# Redesigning a minibinder for a DUF3024 protein

The target is a DUF3024 domain-containing protein from Chloroflexota.

Target sequence: MTPDDFERDVRAIVAAWAYICWIYLLDKTKRAVKMRLHIDNECFVQVYANLQKSLISYTLVLNRTRIYGRDYDGGKWHRHPYDAPESHDFSDEGSRETSLSEFLAEAQLILQASGIL

Starting binder: QHVSLAELKKLGKEAEEEEEEPDERKPNEGPVIFEKEDGKYYVEMRIGDETFRWELSEEDYQNIENYPRAWRNVRVLARREYRRRRQ

Predicted starting complex, target first:
Amino acid sequence: MTPDDFERDVRAIVAAWAYICWIYLLDKTKRAVKMRLHIDNECFVQVYANLQKSLISYTLVLNRTRIYGRDYDGGKWHRHPYDAPESHDFSDEGSRETSLSEFLAEAQLILQASGIL
Amino acid sequence: QHVSLAELKKLGKEAEEEEEEPDERKPNEGPVIFEKEDGKYYVEMRIGDETFRWELSEEDYQNIENYPRAWRNVRVLARREYRRRRQ
Repeated sequence: MTPDDFERDVRAIVAAWAYICWIYLLDKTKRAVKMRLHIDNECFVQVYANLQKSLISYTLVLNRTRIYGRDYDGGKWHRHPYDAPESHDFSDEGSRETSLSEFLAEAQLILQASGIL
Repeated sequence: QHVSLAELKKLGKEAEEEEEEPDERKPNEGPVIFEKEDGKYYVEMRIGDETFRWELSEEDYQNIENYPRAWRNVRVLARREYRRRRQ
């Protein structure tokens, strides 16, 4: 998978999620892609992938603060749970393989429960 | 092709004042995408199988990210261009 393929896949996935209003493609190199999928000016999902190092990061940001996240690093997933975003959750649920679509579904539920959506 | 921030703001005001008529054949739309590529600045949107893309000045690009409704105005522009191509 190349950075171009990854970006194309993100664009296709996001089209199914109406609460994502616009995208910034912040950076794309031979090895990495960084995108922000905006709900509003203060709220976005940041997607980072380093395809050479096999790193993936999905981060829900609200008011400049990470409030939820899931990362793939060292061959393992972990979660930054909503109730403790600074912690690393390696439980079965925190280590579950997670697609971007699944992360966007989780983010939507969090934002609905928070009254933002 | 190019678009300016002033043009986008004008389109937004016009769209707010216009009655929107339903189009029975509404194609699928992708999100508005703002990107920097090879030292140039762009905005694009896909409607159906067509992609509409405009170059922005660096100044306008930097100012657009401070206007939360800019993406809506790009959508208006793209929809108008889509209809124009079909006429």

All structures and binding changes here are computed predictions, not measurements.

## Round 1: E20D and W71Y

Q: Would a binder with E20D and W71Y lose its grip?

A: No, its predicted grip tightens, and this becomes the parent sequence. Tyrosine rests against target C21 and W22 as tryptophan did, while binder loop position 20 makes no lasting contact either way. Binder E35 loses its salt bridge to target R11. These contacts don't explain the gain.

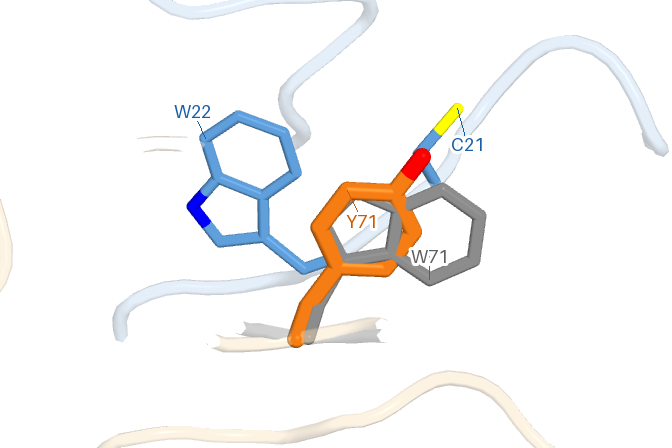
W71Y beside target C21 and W22, with the old side chain gray, the new one orange and target residues blue. The close-ups each come from a single predicted structure, whose polar contacts are dashed; the text goes by what most predictions agree on, which may be fewer bonds.

## Round 2: I33Q and Y61W

Q: Can I order I33Q with Y61W without risking binding?

A: No, predicted binding drops sharply, with no reliable bound arrangement. In the parent sequence, I33 touches target R11 and I23, and Y61 meets target Y24. Glutamine's polarity or tryptophan's bulk could be responsible. Neither is kept.

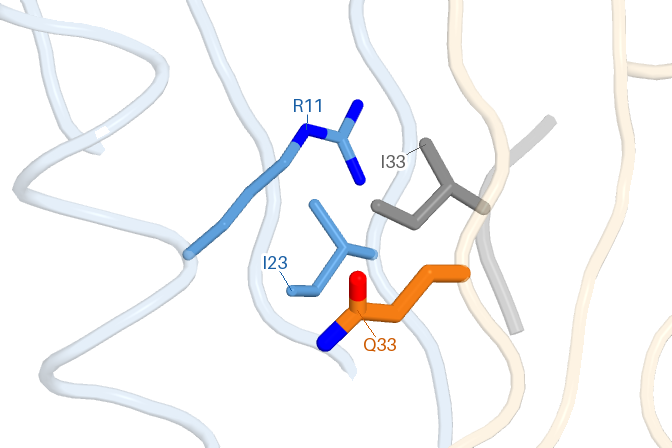
I33Q beside target R11 and I23.

## Round 3: E35V and Y71V

Q: Tighter or looser after E35V and Y71V?

A: Tighter, as modelled, and both carry forward. On the binder's first strand, V35 keeps the contact with target L25 and removes a negative charge near target E7. Binder V71 retains target W22 but loses C21. Relief of charge repulsion plausibly helps, though neither substitution is tested alone.

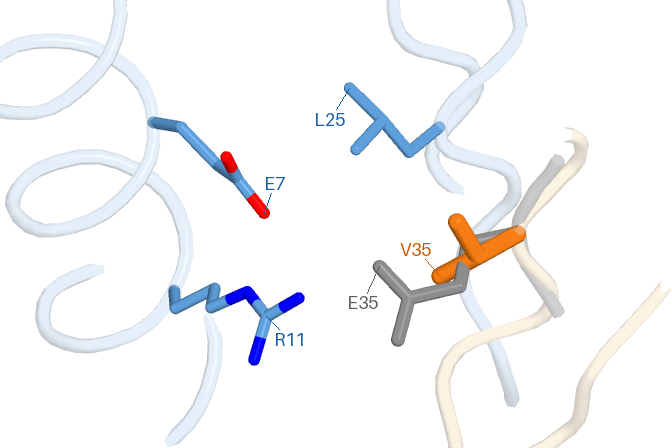
E35V beside target E7, R11 and L25.

## Round 4: F34N and E44D

Q: After F34N and E44D, how well does this design bind?

A: Far less well, by prediction, so both are discarded. Binder F34 normally lies against target W22 and Y24, its backbone hydrogen-bonded to I23 and L25, while binder E44 forms a salt bridge with target R11. The variant cannot be placed reliably, perhaps because the ring is missing or the shorter acid cannot reach.

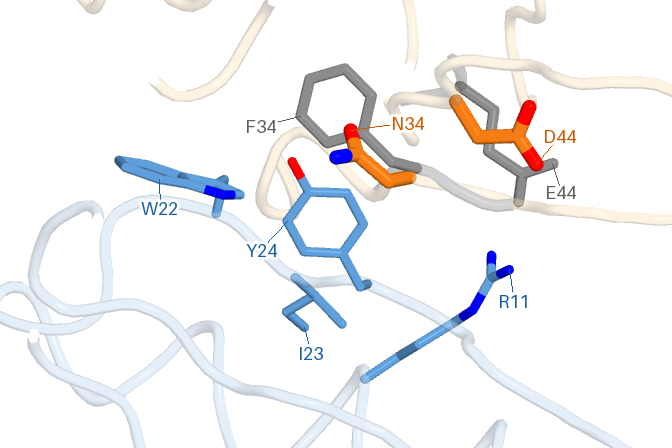
F34N and E44D overlaid on the earlier pose, with target R11, W22, I23 and Y24.

## Round 5: P31L and F34E

Q: Would P31L with F34E loosen the binder's hold?

A: Yes, its predicted hold weakens greatly, leaving no convincing complex. The parent sequence stays, with loop residue P31 against target V14 and I23. Leucine may make that loop too flexible, or glutamate's charge may sit poorly beside target W22 and Y24.

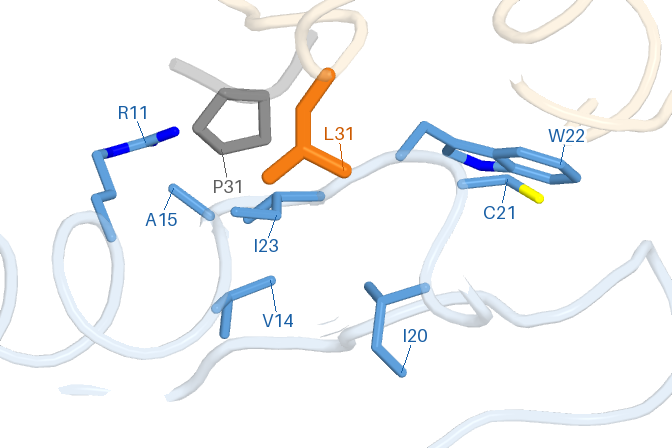
P31L among target residues including V14 and I23.

## Round 6: V71W and N73D

Q: Can I make V71W and N73D without sacrificing binding?

A: Yes, binding is expected to improve, and both join the parent sequence. The restored tryptophan spans target C21 and W22, whereas valine reached only W22. Binder position 73 has no persistent contact before or after.

Elsewhere, binder K36 gains a backbone hydrogen bond with target L25, binder E37 a salt bridge with target K28, and binder P68 a contact with target N41. The broad ring may help seat the binder, though D73 could contribute indirectly.

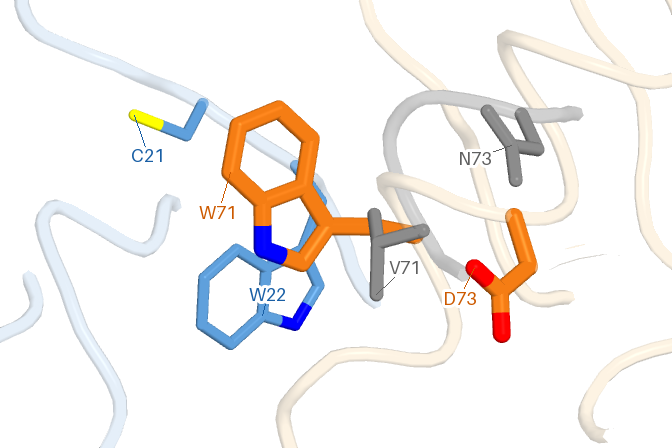
V71W and N73D with target C21 and W22.

## Round 7: I33F and V35T

Q: Do I33F and V35T tighten or loosen binding?

A: They tighten predicted binding, and both are kept. Phenylalanine retains isoleucine's contacts with target R11 and I23 and extends to E7 and M35. Threonine trades valine's contact with target L25 for a hydrogen bond to E7.

Binder V32 adds a backbone hydrogen bond to target C21. Binder K36 now leans on target L25 and hydrogen-bonds to the backbone of L26 instead, while binder E37 loses its salt bridge. The wider ring and the new hydroxyl may both help.

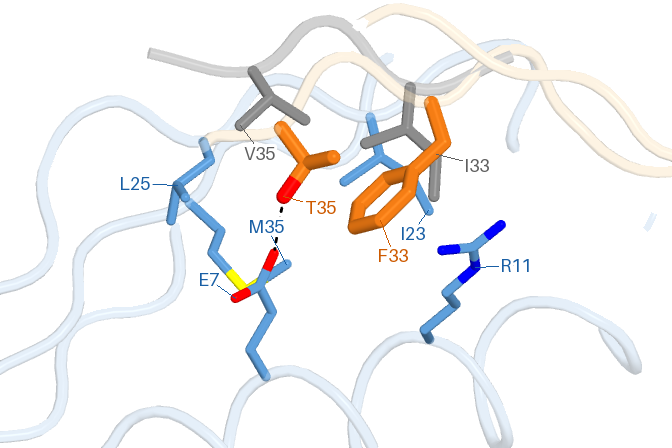
I33F and V35T with target E7, R11, I23, L25 and M35.

## Round 8: V32A and F33D

Q: How does the binder fare with V32A and F33D?

A: Predicted binding is about the same, so the parent sequence stays. Alanine preserves the backbone hydrogen bonds to target C21 and I23. Aspartate gives up target E7 and M35 but still touches I23 and R11, forming a salt bridge with R11 as binder E44 loses its own. Binder R25 gains hydrogen bonds to the target backbone at W17 and I20. These polar contacts may offset the missing ring.

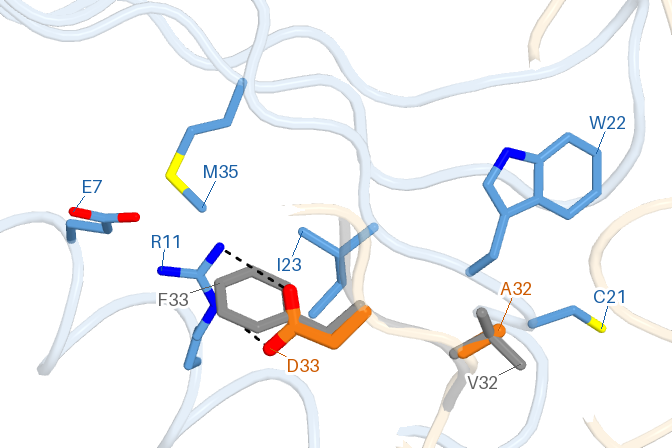
V32A and F33D with target residues including R11, C21 and I23.

## Round 9: V32Y and F34R

Q: Would the V32Y and F34R variant lose grip?

A: Yes, the modelled grip is far looser, with no dependable pose, and neither is adopted. Both positions normally pair their backbones with the target strand running through C21, I23 and L25. Tyrosine might crowd that pairing, or charged arginine might poorly replace phenylalanine against target W22 and Y24.

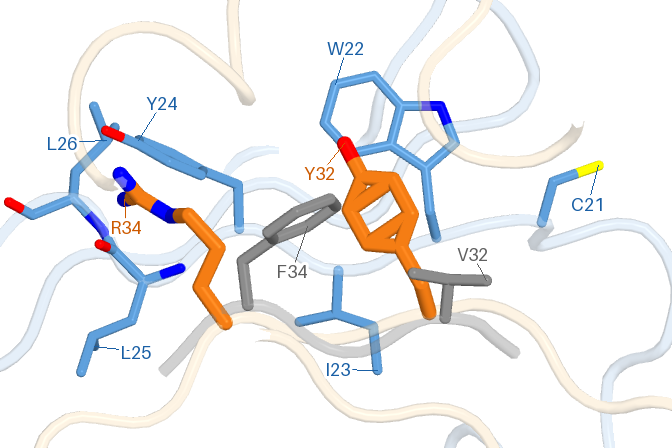
V32Y and F34R overlaid on the earlier pose, with target C21 through L26.

## Round 10: F33Y and W71Y

Q: Can I order F33Y with W71Y and keep binding?

A: Yes, binding is predicted to hold steady, though the parent sequence is retained. Binder Y33 still touches target E7, R11 and I23, losing M35 but hydrogen-bonding to E7. Binder Y71 covers target C21 and W22, as tryptophan does. These aromatic swaps appear to preserve enough contact.

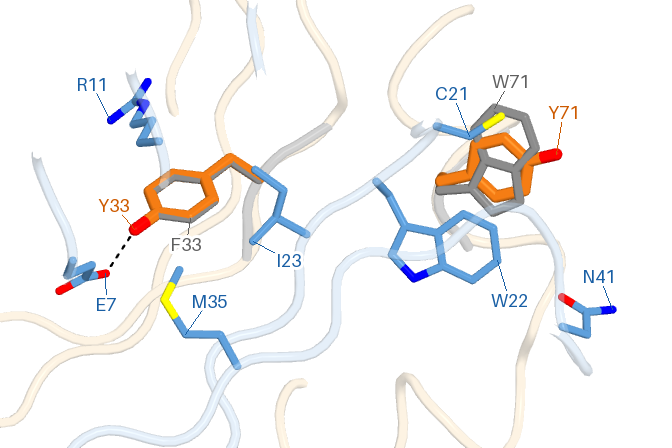
F33Y and W71Y with target residues including E7, R11, C21 and W22.

## Round 11: F33H and W71Y

Q: Tighter or looser with F33H and W71Y?

A: Much looser in the prediction, with no trustworthy placement, so the pair is dropped. Only position 33 differs from the previous variant, which implicates histidine. Its smaller, polar ring may suit target R11 and I23 poorly while lacking aspartate's compensating negative charge.

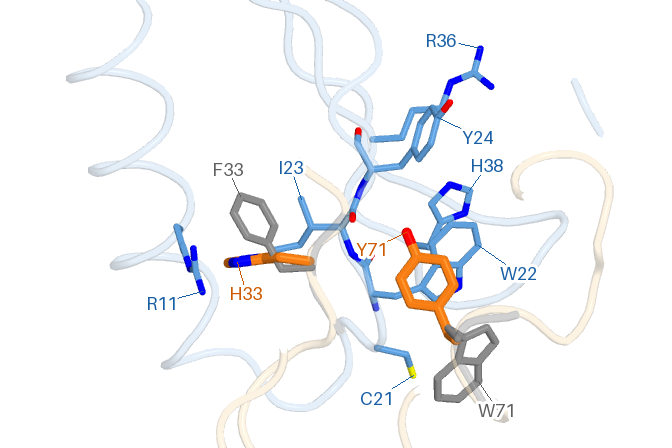
F33H and W71Y overlaid on the earlier pose, with target residues including R11, W22 and I23.

## Round 12: F34L and E65D

Q: After F34L and E65D, how well does it bind?

A: Predicted binding is far weaker and the pose uncertain, so neither stays. In the parent sequence, helix residue E65 touches target Y24, forms a salt bridge with R36 and hydrogen-bonds to H38. Aspartate may fall short of those partners, or leucine may fail to mimic the flat ring against target W22 and Y24.

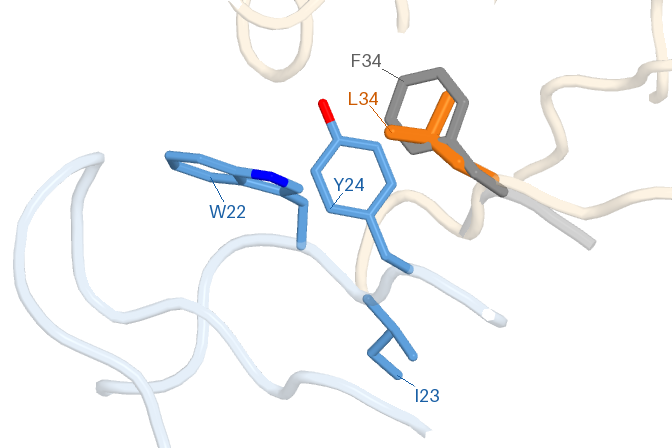
F34L beside target W22, I23 and Y24.

## Round 13: Y61L and E65P

Q: Would Y61L and E65P cost the binder its grip?

A: Yes, its computed grip loosens drastically, with no clear docking position, and both are rejected. Binder Y61 normally nestles against target Y24 and makes hydrogen bonds with Y24 and the L25 backbone. Leucine lacks its ring and hydroxyl, while proline removes the acid facing target R36 and may distort the binder's second helix.

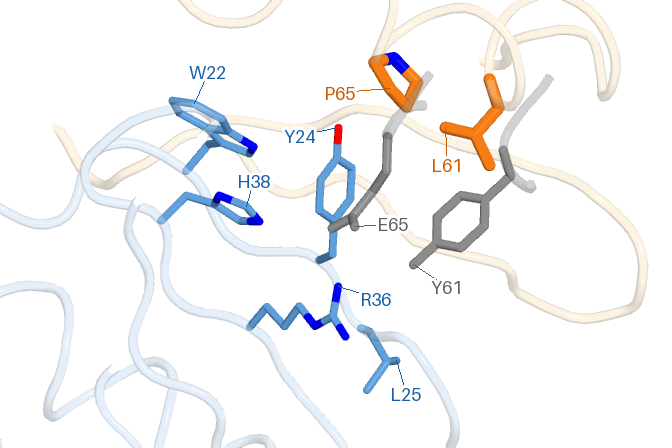
Y61L and E65P with target W22, Y24, L25, R36 and H38.

## Round 14: V32I and K36M

Q: Can I introduce V32I and K36M without losing binding?

A: Yes, expected binding is about level, leaving the parent sequence in place. Isoleucine keeps the backbone bonds to target C21 and I23 and also touches W22. Methionine stays against target L25 but loses lysine's hydrogen bond to L26. The changes may cancel, or each may matter little.

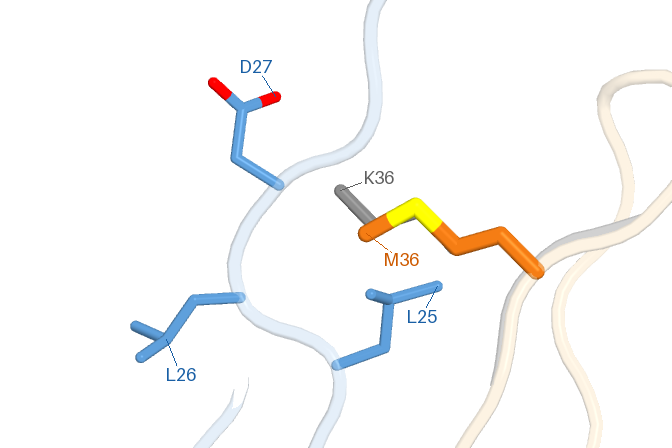
K36M beside target L25, L26 and D27.

## Round 15: F34E and E65Q

Q: Is binding tighter or looser after F34E and E65Q?

A: Far looser, as modelled, with no credible complex, and neither carries forward. Glutamate again replaces the ring facing target W22 and Y24, while neutral glutamine cannot keep the salt bridge to target R36. Either could account for the drop.

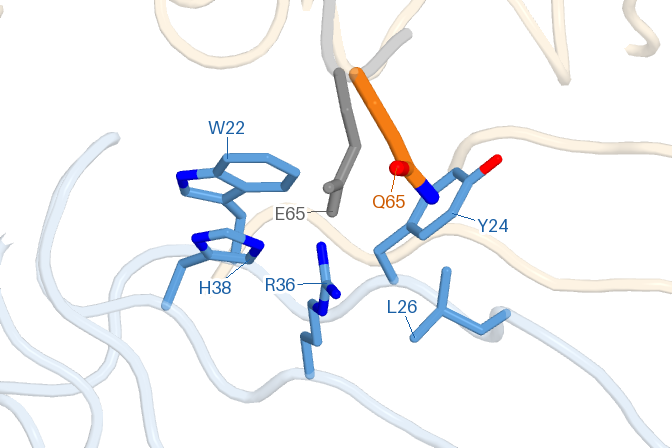
E65Q overlaid on the earlier pose, with target residues including Y24, R36 and H38.

## Round 16: I64H and W71S

Q: How well does the I64H and W71S variant bind?

A: Less well, by prediction, so the parent sequence stands. Histidine touches target Y24 as isoleucine does, but serine keeps only target W22, losing C21. Binder E65 lets go of target Y24 and H38, and binder P68 leaves target N41, suggesting that this helical region sits less snugly.

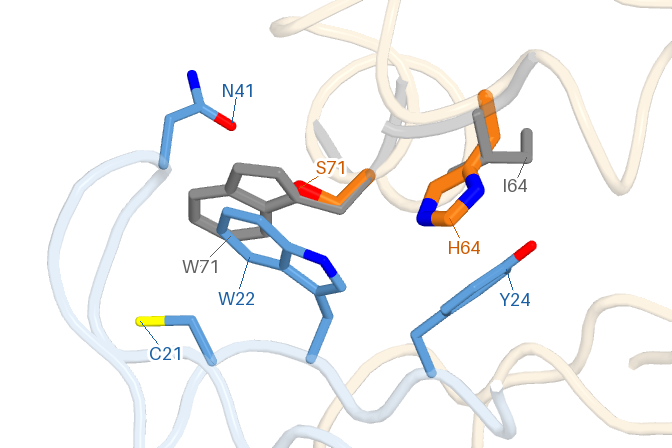
I64H and W71S with target C21, W22, Y24 and N41.

## What this target wants

The best design comes from round 7 and is predicted to bind far better than the start. It carries E20D, I33F, E35T and N73D, with W71 restored.

Final binder: QHVSLAELKKLGKEAEEEEDEPDERKPNEGPVFFTKEDGKYYVEMRIGDETFRWELSEEDYQNIENYPRAWRDVRVLARREYRRRRQ

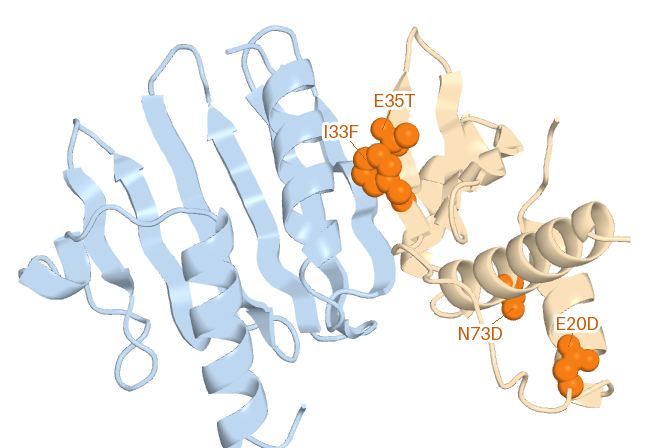
The final complex, with the target pale blue, the binder pale orange and side chains that differ from the start as orange spheres.

The predictions favor a binder strand whose positions 32 and 34 pair with the target backbone, with F34 against target W22 and Y24. Every variant replacing F34 fares far worse, although each carries another substitution. At binder position 33, phenylalanine is favored, tyrosine and aspartate are tolerated in the pairs tried, and histidine is best avoided. Position 35 appears to prefer a neutral side chain such as threonine over an acid near target E7.

On the binder's helices, the predictions favor keeping Y61 and I64 against target Y24, and the long acid E65 toward target R36 and H38. Tryptophan at binder position 71 covers target C21 and W22. Tyrosine and valine also appear there in improved designs, whereas small, polar serine warrants caution.